The target was a DUF4180 domain-containing protein from Devosia.

Target sequence: MCELPPEGGLLGGELTGPDLIGEAYDADPDIIVVPVIRLAPGFLDLGTRIAGEVFQKMEQYGRRLVIQGDIATEVAASKALHDFVYETNRRGHHLFVPDHAGLIARLG

Starting nanobody, numbered sequentially along the chain: EVQLVESGGGLVQAGGSLRLSCAASGSISGIFVVGWYRQAPGKQRVVVASITGRGSIDYSNSVKGRFTISRDNAKNTVYLQMNSLKPEDTAVYYCWLMDIWYFDYWGQGTQVTVSS

Computed backbone of the complex, before any changes:
């Protein structure tokens, strides 16, 4: 498991799915944890297709992606995002967790 | 693979109605969301309406109260009922689907033209 720091390129912007795997290359983790502050603008708007493309790349590379942080405002504003998060978490491969305690509870 | 085919576009006077259909074919193992985008000349493709695999529905503010999205799972078809059409609704309308494996698919588009 590799937990990315809050500093660095934004996922869905200058940091692509392959770049994300490259940033964690030395650890070669099964699970990459990305804090929500590292998400590019529009990542949580499914209509931009940014999240879908990133999750698709993680599927193709056989990596689990975990998004860690508070997204309650975005989830409340979009039923599509709410259901996307719900189904992702219910499937349990990729995860959205609110904080580090939530990460440990889901993976621990 | 999934194929999406739109139909129902055309020329209509302002205040009129159209119903778009999007028929999905191929191997669909499940969906996160399916819906409609539109692209007016010289503008970006933007979301109009969506319905999730769980049945939750979103509309853009510009179409709320005028458009209704629905689906018929037996026919693998999604509909967009467009009422009270305005000239600013003129665009190519695209069907879009994201499956549970995060692949997305687009139809070829259907032209809607609303004359004043």
């Amino acid at each position: 498991m590799c937990e990315l720091p809050p500093e660095g390129g934004l996922l869905g912007g200058e940091l692509t799915g392959p770049d994300l795997i490259g940033e964690a290359y030395d650890a070669d983790p099964d699970i990459i944890v990305v804090p929500v502050i590292r998400l590019a603008p529009g990542f949580l708007d499914l209509g931009t297709r940014i999240a879908g493309e990133v999750f698709q790349k993680m599927e193709q590379y056989g990596r689990r992606l975990v998004i860690q942080g508070d997204i309650a405002t975005e989830v409340a504003a979009s039923k599509a995002l709410h259901d996307f998060v719900y189904e992702t978490n219910r499937r349990g491969h990729h995860l959205f967790v609110p904080d580090h305690a939530g990460l440990i509870a889901r993976l621990g | 693979e999934v194929q999406l085919v739109e139909s129902g576009g055309g020329l209509v006077q302002a205040g009129g109605s159209l119903r778009l259909s999007c028929a999905a074919s191929g191997s669909i193992s499940g969906i996160f969301v399916v819906g409609w985008y539109r692209q007016a000349p010289g503008k970006q493709r933007v979301v109009v309406a969506s319905i999730t695999g769980r049945g939750s529905i979103d509309y853009s503010n510009s179409v709320k109260g005028r458009f209704t999205i629905s689906r018929d799972n037996a026919k693998n078809t999604v509909y967009l009922q467009m009422n009270s059409l305005k000239p600013e609704d003129t665009a190519v309308y695209y069907c879009w689907l994201m499956d549970i494996w995060y692949f997305d698919y687009w139809g070829q588009g259907t032209q809607v033209t609303v004359s004043s």

All structures and binding effects described here were computed rather than measured.

## Mutant 1

The nanobody's CDR2 loop received two mutations, Arg54 to Lys and Ile57 to Asp. Arg54 had formed salt bridges with target Asp83 and Glu87 and rested against Tyr86, while the Ile57 backbone hydrogen-bonded to target Lys79. The result was a large predicted loss, with no reliable binding pose. Lysine kept the charge but may have bridged the acids less well than arginine's broad guanidinium group. The starting design remained the baseline.

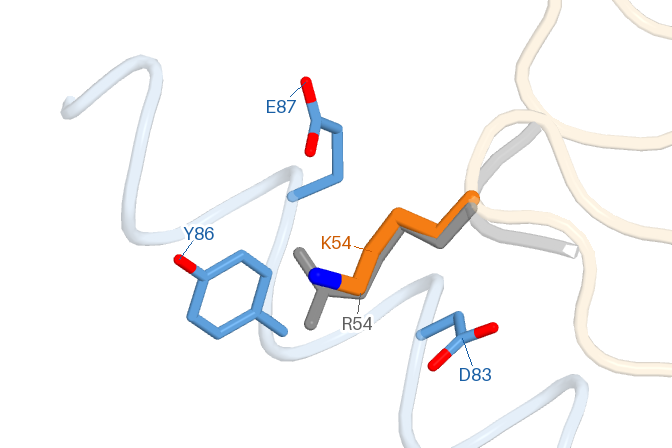
Arg54 to Lys, with the old side chain gray, the new one orange, and target Asp83, Tyr86 and Glu87 blue. The close-ups each come from a single predicted structure, whose polar contacts are dashed; the text follows the consensus of the predictions, so the two can differ.

## Mutant 2

Asp58 to Asn was paired with Tyr102 to Met. Asp58 had hydrogen-bonded to the target backbone at Lys79 and Ala80. Tyr102, in CDR3, had lain against target Phe55, Gln56, Glu59, Phe84 and His94 and hydrogen-bonded to Thr88. This mutant was expected to be a much weaker binder, and its placement was uncertain. Methionine lacked both ring and hydroxyl, though the lost charge at 58 may also have mattered.

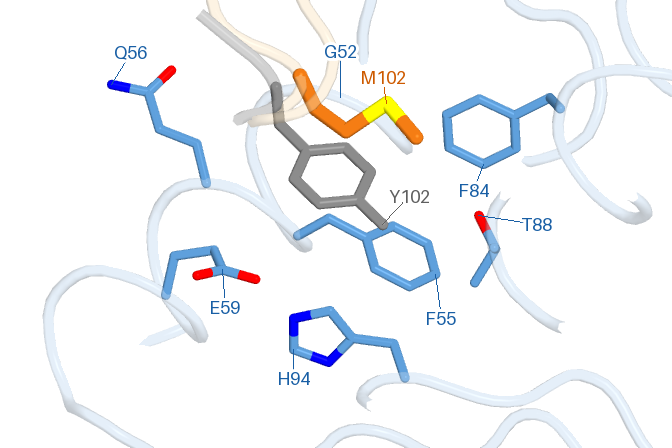
Tyr102 to Met, overlaid on the baseline pose near target Phe55, Phe84 and Thr88.

## Mutant 3

Tyr102 to Arg altered the same site, and Phe103 to Tyr changed a ring that had leaned on target Gln56. The pair was computed to be highly unfavorable and gave no dependable pose. A flexible cation plausibly made a poor substitute for tyrosine beside the target's phenylalanines.

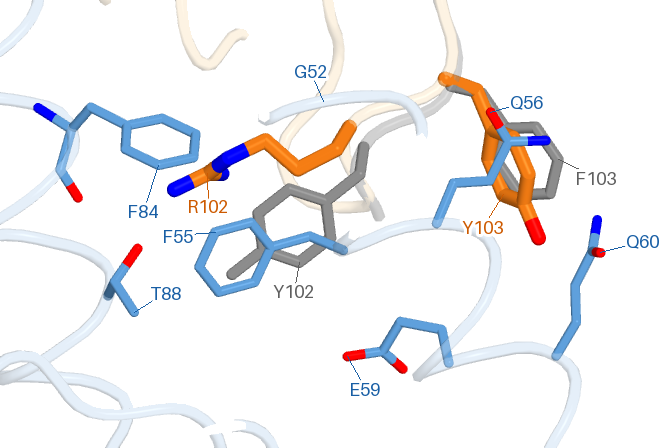
Tyr102 to Arg and Phe103 to Tyr, overlaid on the baseline pose near target Phe55, Gln56 and Phe84.

## Mutant 4

Phe32 to Thr changed a CDR1 residue lying against target Phe84 and Glu87, and Asp58 to Pro changed the partner of the target backbone. A large predicted loss followed, without a convincing pose. Threonine probably offered too little nonpolar surface, and proline's side chain could not accept hydrogen bonds.

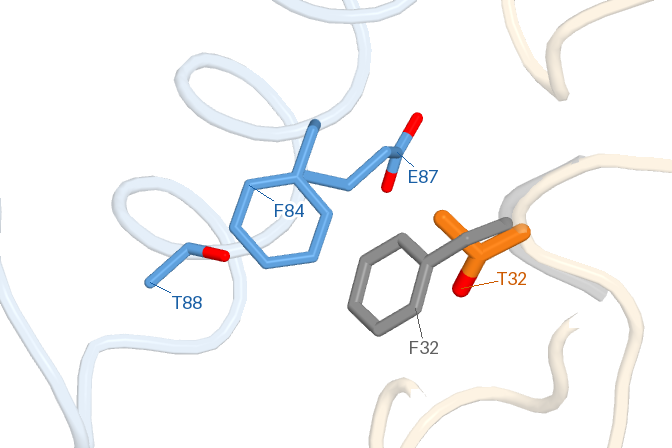
Phe32 to Thr, overlaid on the baseline pose near target Phe84, Glu87 and Thr88.

## Mutant 5

Tyr102 to Gly removed the ring beside target Phe55 and Phe84, while Asp104 to Asn neutralized a residue that had formed a salt bridge with target Arg49. Much weaker binding was predicted, and no clear pose emerged. The space vacated by tyrosine was a likely cause, although the lost charge could have contributed.

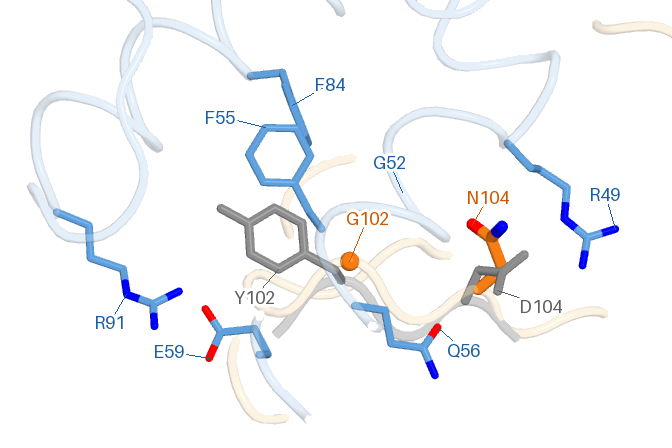
Tyr102 to Gly and Asp104 to Asn, overlaid on the baseline pose near target Arg49, Phe55 and Phe84.

## Mutant 6

Phe32 to Trp enlarged the ring on target Phe84 and Glu87, and Phe103 to Tyr added a hydroxyl to the ring on target Gln56. The combination was computed to be unfavorable, though less so than the earlier ones. Its pose was uncertain, leaving crowding by tryptophan as only a possible explanation.

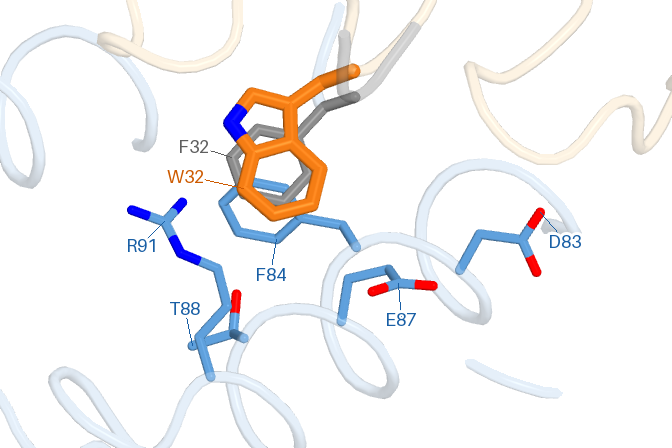
Phe32 to Trp beside target Phe84, Glu87 and Thr88.

## Mutant 7

Val33 to Ile lengthened a residue with no consistent target contact, and Phe103 to Thr removed the ring from target Gln56. The outcome was a predicted gain, and both mutations entered the baseline. Ile33 only grazed target Ala80, as Thr103 did Gln56. Elsewhere, the nanobody's Phe32 reached target Thr88 and its Met98 reached target Gly52, while residues 57 and 58 lost their contacts with target Lys79. A small shift in seating may have helped, but neither mutation could be credited alone.

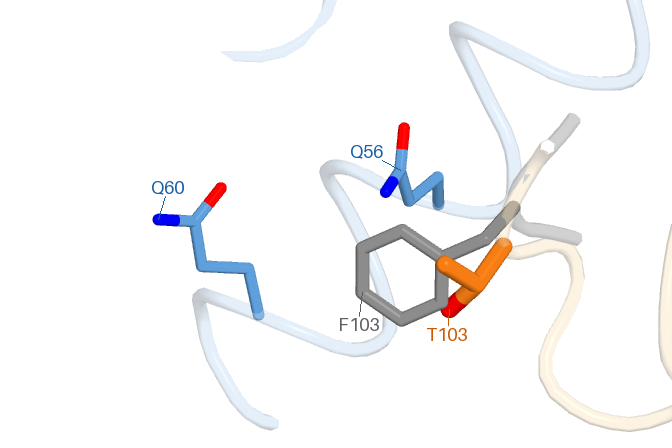
Phe103 to Thr beside target Gln56 and Gln60.

## Mutant 8

Asp58 to Glu extended an acid hydrogen-bonded to the backbone of target Ala80, and Trp101 to Phe shrank a ring resting on target Arg91. The mutant was expected to be a stronger binder and became the baseline. Glu58 touched and hydrogen-bonded to target Ser78 and also bonded to the Lys79 backbone, while Phe101 stayed on Arg91. The acid's longer reach may have suited this site at the start of a target helix.

The predicted gain came despite apparent costs in the nanobody. Phe32 left target Thr88, the Ile100 backbone lost a hydrogen bond to target Arg91, and Asp104 came near the like-charged target Glu53.

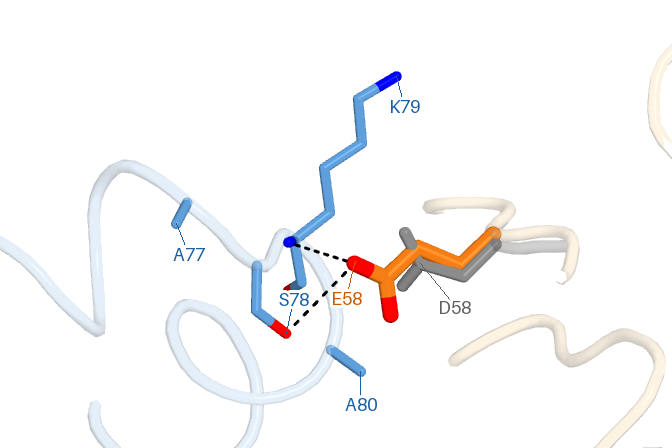
Asp58 to Glu beside target Ala77, Ser78, Lys79 and Ala80.

## Mutant 9

Thr52 to Trp and Ser56 to Asn replaced hydroxyl groups that had both hydrogen-bonded to target Asp83. Thr52 had also fitted against target Ala80, and Ser56 against Lys79. The predicted loss was large, with no trustworthy pose. Tryptophan was probably too bulky here, and asparagine may have been poorly placed to bond with the acid.

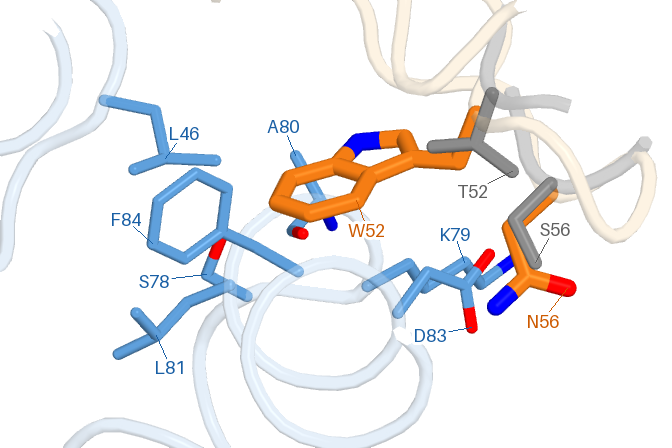
Thr52 to Trp and Ser56 to Asn, overlaid on the baseline pose near target Lys79, Ala80 and Asp83.

## Mutant 10

Ile100 to Glu and Thr103 to Phe changed residues that had only brushed target Arg91 and Gln56, respectively. Predicted binding was essentially unchanged, so the baseline stood. Glu100 remained marginal, forming no salt bridge with Arg91, while Phe103 lay against target Gln56 and Gln60. The nanobody's Trp96 met target Arg49, and its Asp104 no longer sat close to target Glu53. These contacts did not explain the lack of benefit.

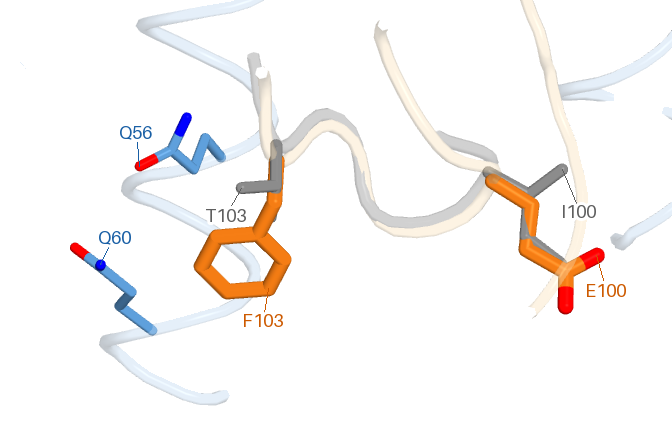
The mutant with Thr103 to Phe and Ile100 to Glu, shown at target Gln56 and Gln60.

## Mutant 11

Ile33 to Ser and Ile100 to Arg replaced nonpolar residues in faint contact with target Ala80 and Arg91, respectively. Together they were computed to be strongly unfavorable, and the pose was unresolved. Arg100 may have repelled target Arg91, or serine may have given the nanobody's loops less support.

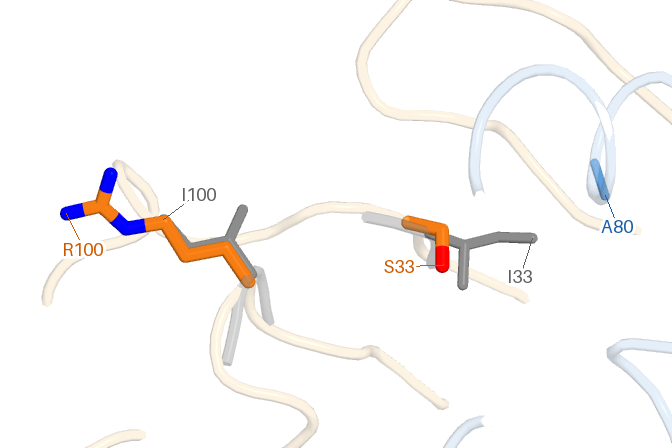
The mutant with Ile100 to Arg and Ile33 to Ser, overlaid on the baseline pose near target Ala80.

## Mutant 12

Thr52 to Ser removed a methyl group beside target Ala80 and Asp83, while Glu58 to Thr shortened the residue bonded to target Ser78 and Lys79. A much weaker binder was expected, and it could not be placed reliably. Asparagine, proline and threonine at 58 had now all accompanied predicted losses, suggesting a need for the carboxylate, though each came with another mutation.

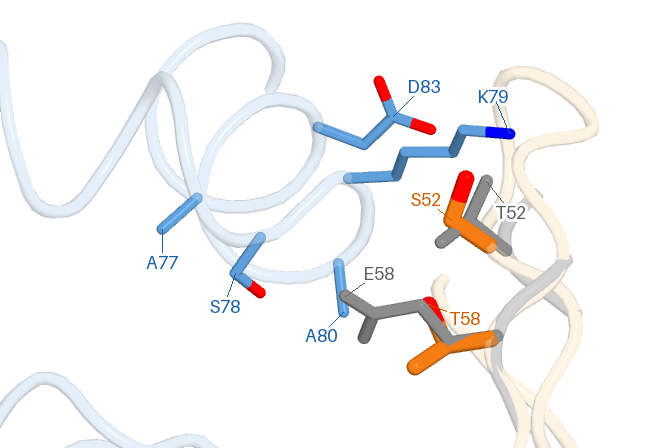
Glu58 to Thr and Thr52 to Ser, overlaid on the baseline pose near target Ser78, Lys79 and Asp83.

## Mutant 13

Thr52 to Val removed a hydroxyl bonded to target Asp83, and Tyr102 to Asp replaced the ring beside target Phe55, Glu59 and Phe84. This brought a large predicted loss and no credible pose. Valine kept threonine's shape without its hydrogen bond, while aspartate probably set a charge against nonpolar rings and another acid.

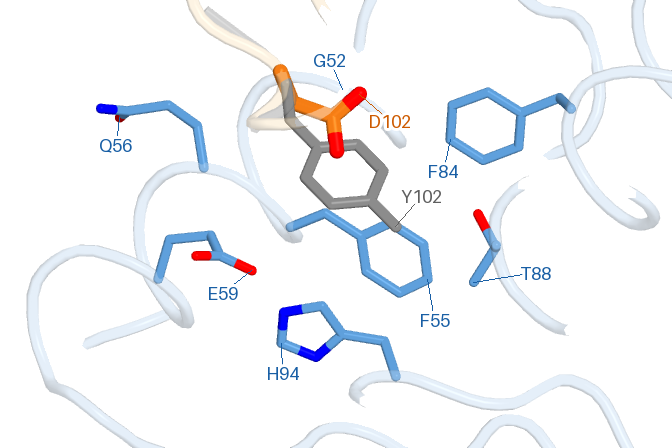
Tyr102 to Asp, overlaid on the baseline pose near target Phe55, Glu59 and Phe84.

## Mutant 14

Ile33 to Val reversed the extension toward target Ala80, and Arg54 to His replaced the salt-bridge partner of target Asp83 and Glu87. The pair was computed to be highly unfavorable. Val33 had no consistent contact. His54 still lay against target Asp83, Tyr86 and Glu87 and hydrogen-bonded to Glu87, but both salt bridges were gone. A mostly neutral histidine probably served these acids poorly, although the reversal at 33 may have shared the blame.

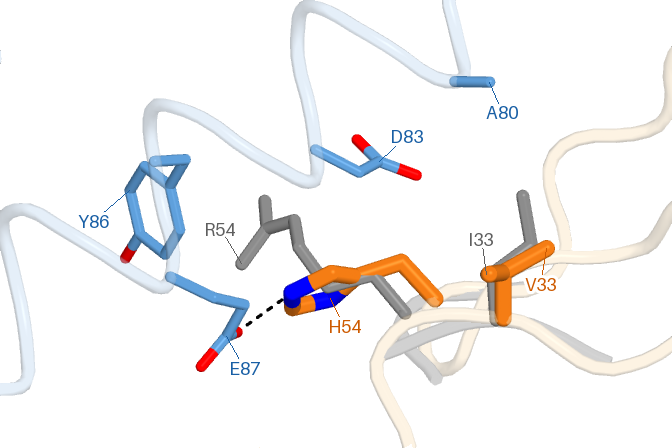
Arg54 to His and Ile33 to Val, with target Ala80, Asp83, Tyr86 and Glu87.

## Mutant 15

Phe32 to Leu changed the residue on target Phe84 and Glu87, and Gly53 to Ile added a side chain where there had been no regular contact. A predicted gain made this the new baseline. Leu32 retained both partners, and Ile53 settled against target Glu87, plausibly covering the nonpolar stem of its side chain. Position 32 apparently needed no aromatic ring, though the separate effects remained unknown.

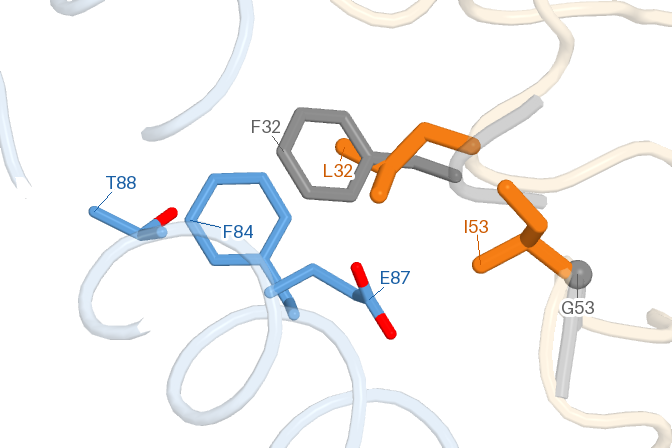
Phe32 to Leu and Gly53 to Ile, with target Phe84, Glu87 and Thr88.

## Mutant 16

Ile31 to Ala trimmed a residue without lasting target contact, and Thr103 to Phe enlarged one that skimmed target Gln56. The change was computed to be about neutral, and the baseline was kept. Ala31 made no consistent contact, Phe103 lay against target Gln56 and Gln60, and the nanobody's Phe101 reached target Glu59. As in mutant 10, extra contact at 103 brought no net predicted gain, suggesting a tolerant position.

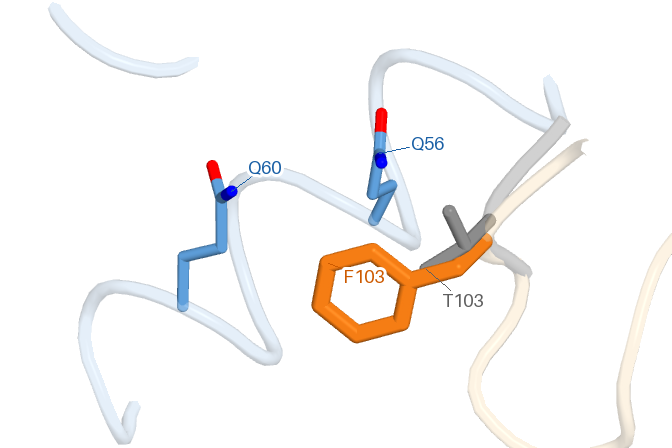
Thr103 to Phe beside target Gln56 and Gln60.

## What the predictions favored

Mutant 15 was the best design, with a confidently modelled interface and a large predicted gain over the start. It carried Leu32, Ile33, Ile53, Glu58, Phe101 and Thr103.

Final sequence: EVQLVESGGGLVQAGGSLRLSCAASGSISGILIVGWYRQAPGKQRVVVASITIRGSIEYSNSVKGRFTISRDNAKNTVYLQMNSLKPEDTAVYYCWLMDIFYTDYWGQGTQVTVSS

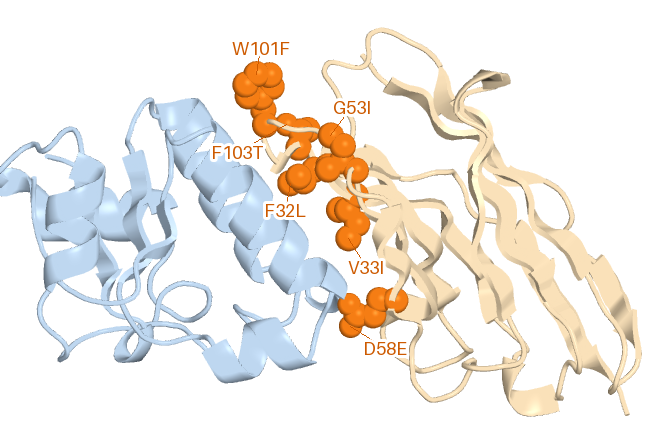
The final complex, with the target pale blue, the nanobody pale orange and the mutated side chains as orange spheres.

Because mutations came in pairs, individual preferences remained inferences. The predictions favored a polar CDR2 cluster, with Thr52 and Ser56 offering hydroxyls to target Asp83, Arg54 pairing with target Asp83 and Glu87, and an acid at 58, preferably glutamate, near target Ser78 to Ala80. In CDR3 they favored Tyr102, whose ring met target Phe55 and Phe84 and whose hydroxyl could bond to Thr88.

Around these anchors, the favored designs had medium-sized nonpolar residues at nanobody positions 32, 33 and 53, and an aromatic ring at 101 against target Arg91. Position 103 accepted threonine or phenylalanine. The changes to avoid were those that accompanied predicted losses: replacing Tyr102, Arg54, Thr52 or Ser56, removing the acid at 58, putting threonine or tryptophan at 32, shrinking Ile33, and placing a positive charge at 100.